A binder for this site faces a mixed chemical problem. The target, a PIN-family toxin component of a toxin-antitoxin system from an Anaerolineae bacterium, presents a largely helical patch of methionine, leucine and valine bordered by arginines and lysines. A partner has to cover the nonpolar surface while accommodating those long, positively charged side chains. All structures and binding effects described here come from computation, not measurement.

Target sequence: MPTAVIDLTEMVRMAMQGPKRSLLFKAWESRAFVWITSEKIVAEFIEVAHRPKLQRMIRPLVLDAVVEAIRINSRFVTPAAKFPPCRDPKDNIIIATAVAAQSDFIVTSDNDMLDDEALSLALSEYHIRAILPSEFLDLL

The starting design is a helical minibinder of 63 residues: SIEKELMKLPFEEFMDVTMKEQEKLKKKLGGSEEELEKYLDENYDEFQDKVLEKLKEKVKKRQ

Predicted complex (target, then binder):
């Protein structure tokens, strides 16, 4: 069963669509992969979801349901202190979490992770692949 | 499938479609943010089905 860390933008997309309509959430709910996360990722997700622009787009009851599901059914790890850094420091918590868990994938649409050859090489030494959500779903 | 092709749309398009549909609905409800929020809380599935329908239209145009 593949293991994956999911980036913040994809978590927000998941919460906007809701559990019934997000393909990534539905794949996870059907146990097609193990969702790995950390308390820092979840805290940042909650903070982002309460920003005014996004709060209008994410219904409070849906956010609560998604967060509860993550806390009950995902694997939590403490982020690694040592990890290959990303060009955009905002992604470092995602990478550090994936390194700590030795996850198979980081599911992301972020070009700073996908198009950085040096980062991709460093992640491959940990056996971690950054992958688009659509490509990840095709593997399951 | 059309559903997997939806995952290829940029996140910005999900936001734009959602915002457009919310503004159409707000105007239909008389322009009140409070009425919009109440409607969205009470009709979440119907609204999200509408957004999904619009996103599918965008996918078809890209093909």
């Amino acid at each position: 069963m593949p293991t994956a860390v999911i980036d913040l933008t994809e978590m927000v997309r998941m919460a906007m669509q809701g559990p019934k309509r997000s393909l990534l959430f539905k794949a996870w709910e059907s146990r097609a992969f193990v969702w790995i996360t950390s308390e820092k990722i979840v805290a940042e997700f909650i903070e982002v979801a309460h920003r005014p622009k996004l709060q209008r787009m994410i219904r409070p009851l849906v956010l609560d349901a998604v967060v509860e599901a993550i806390r009950i059914n995902s694997r939590f790890v403490t982020p690694a202190a040592k990890f290959p850094p990303c060009r955009d420091p905002k992604d470092n918590i995602i990478i550090a979490t994936a390194v700590a868990a030795q996850s198979d994938f980081i599911v992301t649409s972020d070009n700073d992770m996908l198009d950085d050859e040096a980062l991709s090489l460093a992640l491959s030494e940990y056996h971690i692949r950054a992958i688009l959500p659509s490509e990840f779903l095709d593997l399951l | 499938s059309i559903e997997k092709e939806l995952m290829k749309l940029p996140f910005e398009e999900f936001m734009d479609v959602t915002m457009k549909e919310q503004e159409k609905l707000k105007k239909k409800l008389g322009g009140s943010e409070e009425e919009l929020e109440k409607y969205l809380d009470e009709n979440y599935d119907e609204f999200q089905d509408k957004v999904l329908e619009k996103l599918k239209e965008k996918v078809k145009k890209r093909q």

Each variant is compared with the working design, meaning the best one so far. Edits always refer to binder residues.

## Variant 1: positions 14 and 45

In p.Phe14Trp/p.Asp45Arg, the helix 2 phenylalanine being replaced lies against target Arg13 and Gln17, and the helix 4 aspartate forms salt bridges with target Lys20 and Arg21. Predicted binding is much weaker. No reliable bound arrangement emerges, so new contacts cannot be assigned. Charge repulsion at 45 is a plausible cause, but the larger ring at 14 could also contribute.

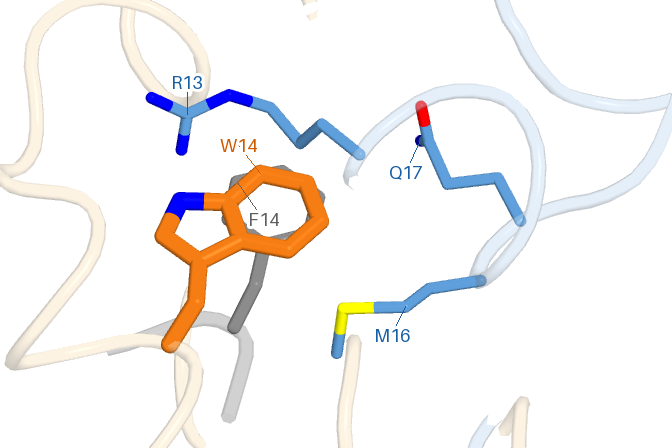
The p.Phe14Trp edit near target Arg13, Met16 and Gln17, with the old side chain gray, the new one orange and target residues blue. The close-ups each come from a single predicted structure, whose polar contacts are dashed; the text follows the consensus of the predictions, so the two can differ.

## Variant 2: positions 33 and 37

The pair p.Glu33Ser/p.Glu37Asp alters helix 3, where Glu33 forms a salt bridge with target Arg56 and Glu37 only grazes target Arg59. Predicted binding is improved, and this becomes the working design. Ser33 hardly reaches Arg56, but Asp37 bridges both arginines, and binder Leu36 now rests against Arg56. A better-placed carboxylate may explain the gain, though neither edit is tested alone.

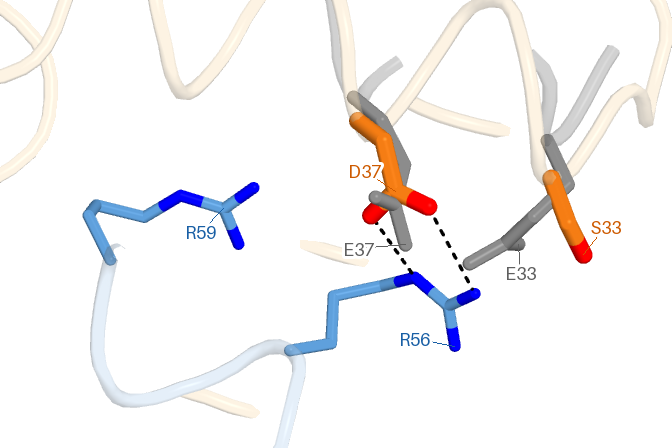
The p.Glu33Ser/p.Glu37Asp edits with target Arg56 and Arg59.

## Variant 3: position 45

The edit p.Asp45Glu lengthens the acid that pairs with target Lys20 and Arg21, at a position that also makes a backbone hydrogen bond to Arg21. The predicted effect is negative. Glu45 keeps the Lys20 salt bridge but loses both polar links to Arg21, and binder Gln48 loses touch with that arginine. In this setting, the extra methylene seems to misplace the charge.

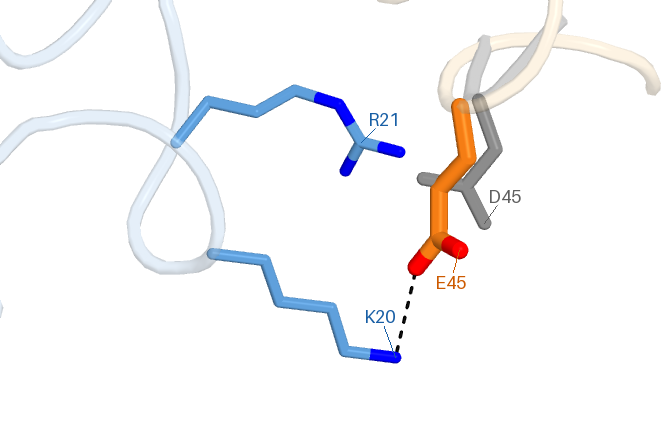
The p.Asp45Glu edit with target Lys20 and Arg21.

## Variant 4: position 48

Gln48, in helix 4, hydrogen-bonds to the backbone of target Met16 and leans on target Arg21. With p.Gln48Met, predicted binding is sharply reduced. Methionine touches target Gln17 and Arg21, and binder Leu52 reaches Arg21, but the hydrogen bond disappears, as does the salt bridge from binder Asp37 to target Arg59. Nonpolar contact apparently cannot substitute for the amide.

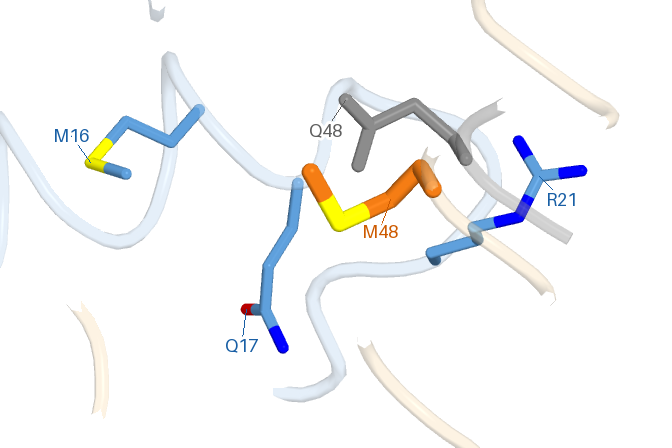
The p.Gln48Met edit with target Met16, Gln17 and Arg21.

## Variant 5: position 44

The edit p.Tyr44Phe removes a hydroxyl from helix 4. The tyrosine hydrogen-bonds to the backbone of target Gln17 and Gly18 and contacts target Arg59 and Val62. Predicted binding is stronger, so Phe44 enters the working design. The ring keeps the same neighbors without the hydrogen bonds, which perhaps never repaid the cost of stripping water from the hydroxyl.

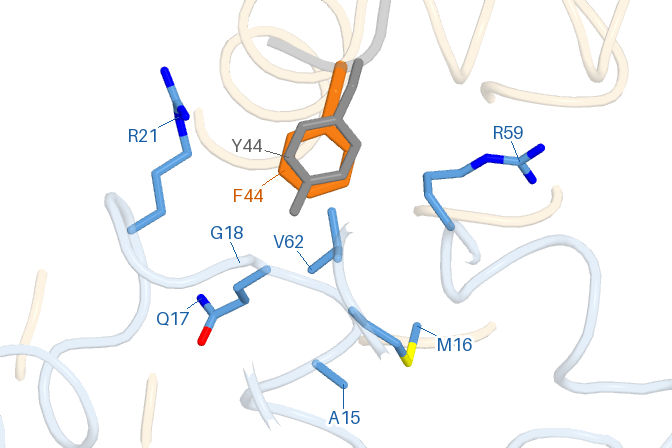
The p.Tyr44Phe edit among target Gln17, Gly18, Arg59 and Val62.

## Variant 6: position 44

With p.Phe44Thr, a small branched side chain replaces the ring lying against target Gln17, Gly18, Arg59 and Val62. The predicted effect is positive, and Thr44 is carried forward. It touches only Arg59. Binder Gln48 trades its bond to the target Met16 backbone for one to target Arg21 and settles against Gln17, while binder Leu52 also meets Arg21. Removing the ring may let helix 4 seat more comfortably, despite some lost contacts elsewhere.

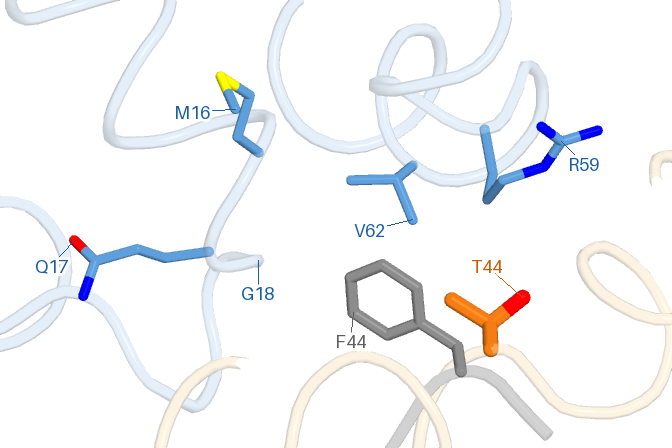
The p.Phe44Thr edit with target Gln17, Gly18, Arg59 and Val62.

## Variant 7: position 40

Leu40, in helix 3, rests against target Arg59, and p.Leu40Trp enlarges it. The result is far weaker predicted binding. Tryptophan reaches target Arg56 and Met57 as well as Arg59, but binder Asp37 no longer nestles against Arg56 and binder Thr44 leaves Arg59. The indole probably crowds its neighbors out of position.

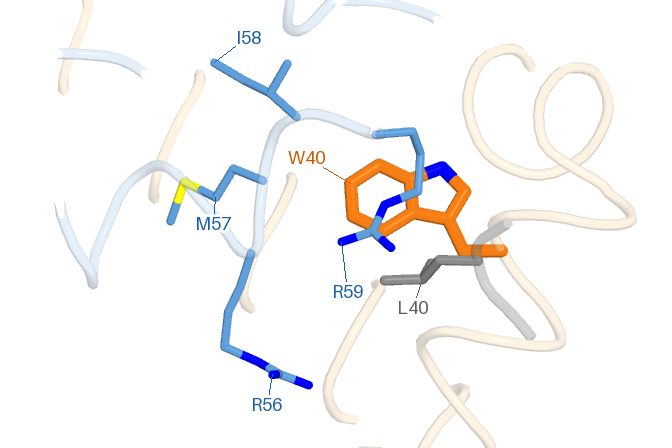
The p.Leu40Trp edit with target Arg56, Met57 and Arg59.

## Variant 8: position 3

In helix 1, p.Glu3Leu replaces an acid that lies against target Leu23. Predicted binding is essentially unchanged, and Glu3 stays. Leucine keeps that contact, and binder Met7 gains target Leu23 and Leu137, while binder Leu52 loses target Arg21. The carbon portion of glutamate may already supply what Leu23 needs.

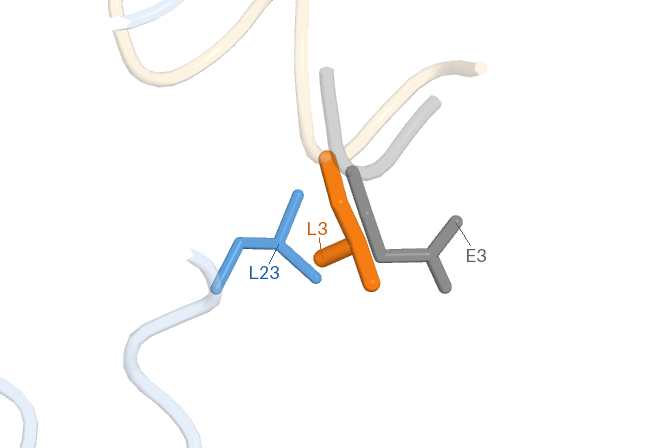
The p.Glu3Leu edit beside target Leu23.

## Variant 9: position 11

The edit p.Phe11Trp expands a helix 2 ring seated among target Thr9, Val12, Arg13 and Met16. Predicted binding is reduced. Tryptophan gains target Leu54 but gives up Arg13, and binder Thr44 loses target Arg59. This hollow seems better matched to the smaller phenyl ring.

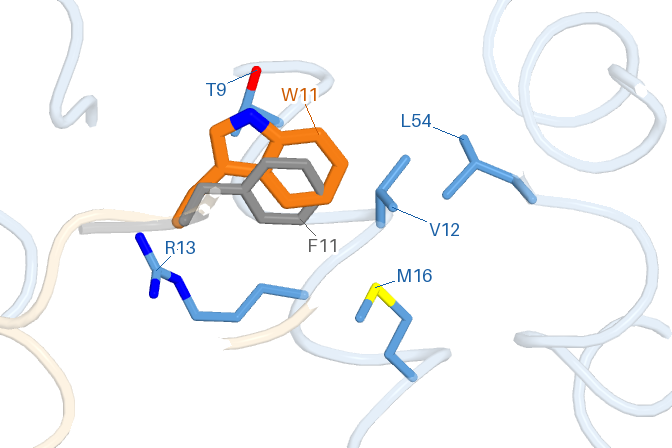
The p.Phe11Trp edit among target Thr9, Val12, Arg13, Met16 and Leu54.

## Variant 10: position 48

Here p.Gln48Met is made alongside Thr44, where Gln48 contacts target Gln17 and hydrogen-bonds to target Arg21. The predicted effect is strongly negative. Methionine touches both residues but cannot retain the bond. Glutamine has a different partner here than in variant 4, so the two results together suggest that its hydrogen-bonding ability matters in either arrangement.

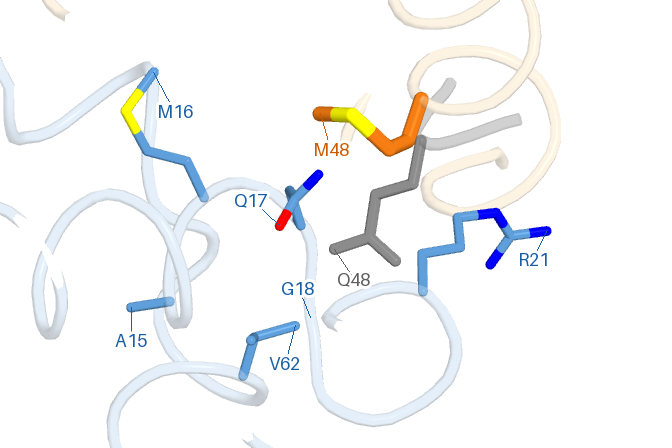
The p.Gln48Met edit with target Met16, Gln17 and Arg21 among its neighbors.

## Variant 11: position 10

Pro10 sits in the loop before helix 2 and only brushes target Arg13. After p.Pro10Asp, predicted binding is weaker. Aspartate is equally marginal to Arg13 and forms no salt bridge, so the contacts do not explain the loss. Proline may help by holding the loop in shape.

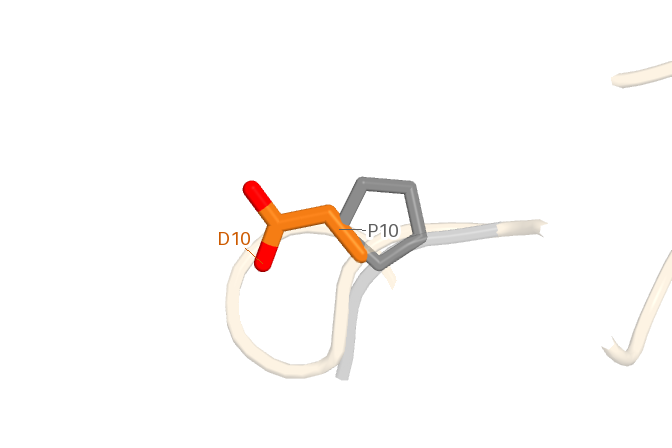
The p.Pro10Asp edit, with no target residue near enough to be drawn.

## Variant 12: position 45

The edit p.Asp45Glu returns, now alongside Thr44, with Asp45 still paired to target Lys20 and Arg21. Predicted binding is about the same, and the working design keeps aspartate. Glu45 loses the backbone hydrogen bond but, unlike in variant 3, holds both salt bridges. The longer acid appears tolerable when its surroundings let it pair with Arg21.

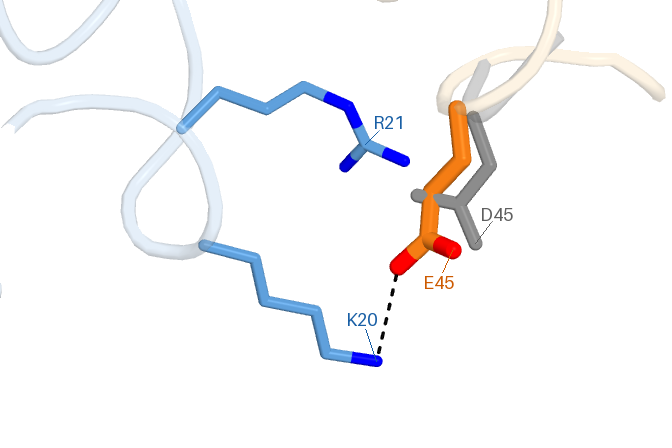
The p.Asp45Glu edit beside target Lys20 and Arg21.

## Variant 13: positions 48 and 49

In helix 4, p.Gln48Trp/p.Asp49Glu changes two partners of target Arg21: Gln48 hydrogen-bonds to it and Asp49 forms a salt bridge. Predicted binding is greatly reduced. Trp48 touches target Met16 and Arg21 without the hydrogen bond, and Glu49 finds no lasting partner. Binder Gln22 and Asp37 also lose links to target Arg56, and Asp37 to Arg59. Poorer pairing with Arg21 is a likely factor, but the edits cannot be separated.

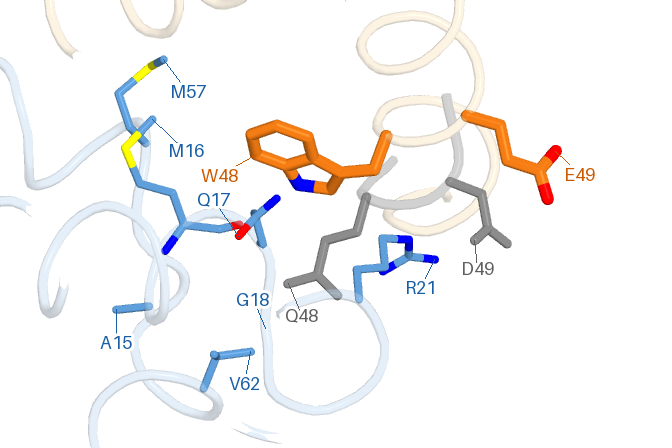
The p.Gln48Trp/p.Asp49Glu edits with target Met16, Gln17 and Arg21.

## Variant 14: position 4

Lys4, in helix 1, forms a salt bridge with target Asp138, and p.Lys4Arg preserves its charge. The predicted effect is neutral, so lysine remains. Arginine keeps the bridge and adds contact with target Ser134 and Leu137. Either base seems adequate at this edge of the interface.

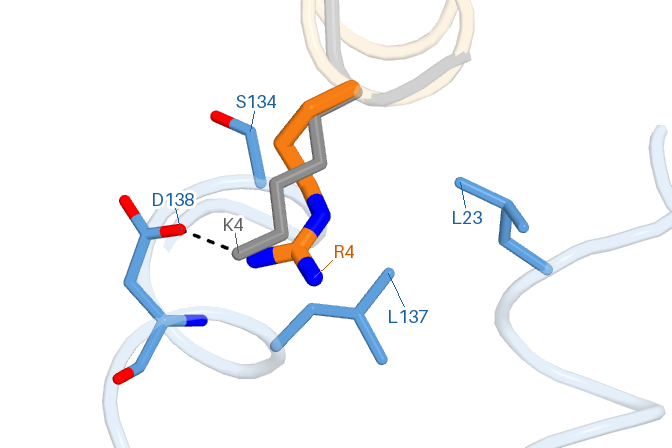
The p.Lys4Arg edit with target Ser134, Leu137 and Asp138.

## Variant 15: positions 33 and 41

The helix 3 pair p.Ser33Ala/p.Asp41Ser replaces a serine that skims target Arg56 and an aspartate paired with target Arg59. Predicted binding is much weaker. Ala33 has no persistent contact, Ser41 scarcely meets Arg59, and binder Asp37 loses its Arg59 salt bridge too. Leaving that arginine without its acids may be the main cost, although a contribution from Ala33 cannot be excluded.

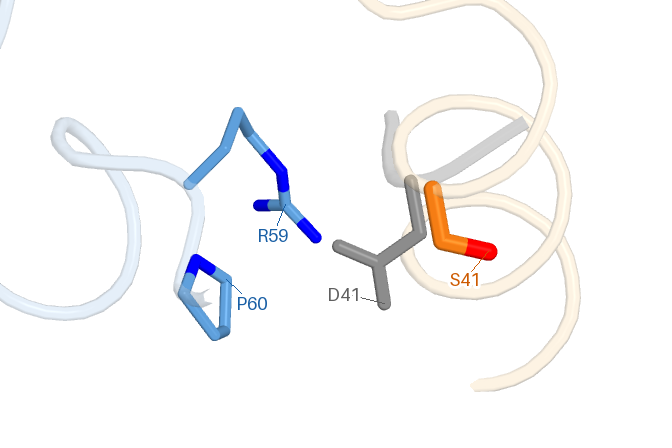
The p.Asp41Ser edit with target Arg59 and Pro60.

## Variant 16: position 9

The edit p.Leu9Tyr changes a loop residue whose backbone hydrogen-bonds to target Arg13. The predicted effect is large and negative. That bond survives, but binder Met7 loses target Ser134 and the distant binder Gln48 lets go of target Arg21. Local contacts offer little explanation; tyrosine may disturb the binder's own packing.

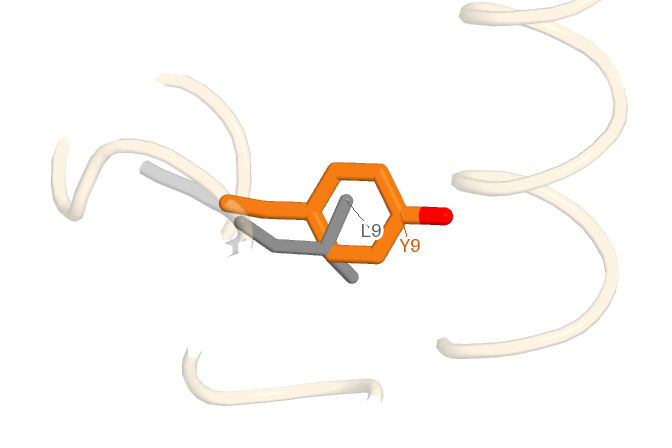
The p.Leu9Tyr edit, with no target residue close enough to appear.

## Variant 17: position 41

With p.Asp41Arg, the helix 3 partner in a salt bridge with target Arg59 reverses its charge. Predicted binding is markedly reduced. Arg41 makes only a backbone hydrogen bond to Arg59, and binder Asp37 again loses its bridge to that residue. Together with variant 15, this suggests that Asp41 helps hold Arg59 where both acids can reach it.

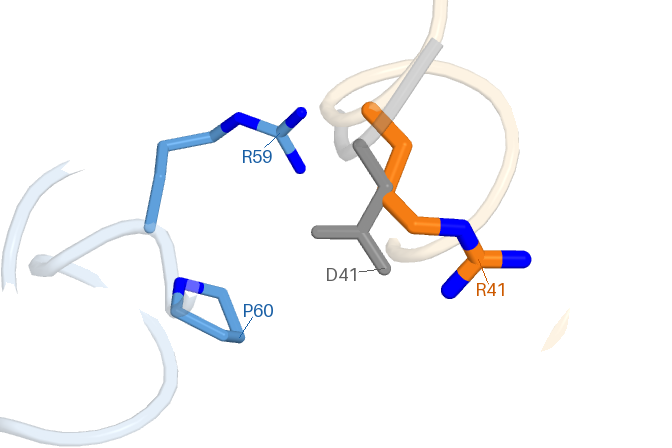
The p.Asp41Arg edit with target Arg59 and Pro60.

## What the predictions favor

The best design overall is variant 6, which differs from the start by p.Glu33Ser/p.Glu37Asp/p.Tyr44Thr. Its predicted binding is far stronger than the starting design's, and its interface is modelled with confidence.

Final sequence: SIEKELMKLPFEEFMDVTMKEQEKLKKKLGGSSEELDKYLDENTDEFQDKVLEKLKEKVKKRQ

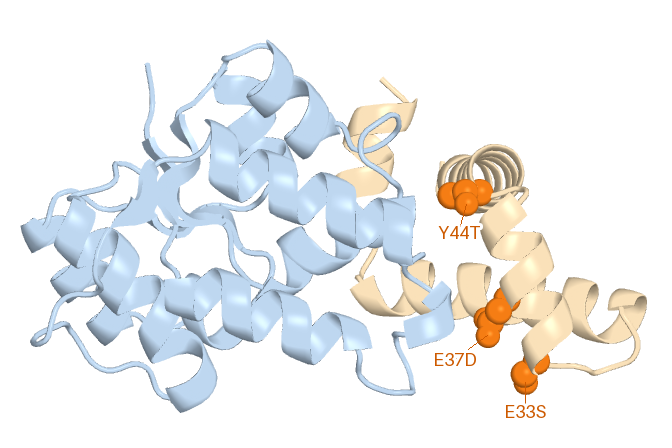
The final complex, with the target pale blue, the binder pale orange and side chains that differ from the start as orange spheres.

The modelled interface has a nonpolar center. Binder Phe11, Phe14, Met15, Thr18 and Met19 cover the surface around target Val12, Arg13, Met16, Leu54 and Met57, with phenylalanine preferred to tryptophan at 11. Binder Met7 adds contact with target Pro133 and Ser134.

Around that center, the predictions favor well-placed acids facing the target's basic side chains. Binder Asp37, introduced together with Ser33, serves Arg56 and Arg59, and Asp41 also holds Arg59. Binder Asp45 pairs with Lys20 and Arg21, and Asp49 with Arg21. Glutamine is favored at 48, probably for its hydrogen bonding, while threonine at 44 outperforms both aromatic residues tried. Position 3 accepts glutamate or leucine, and position 4 either lysine or arginine.

The changes to avoid are added bulk at 11 or 40, methionine at 48, and removal or reversal of the acids facing target Arg21 and Arg59. The binder's Leu9 and Pro10 are also best kept, although their side chains make little contact with the target. Across these predictions, a side chain that touches more of the target is not necessarily better, especially when it disrupts nearby salt bridges and hydrogen bonds.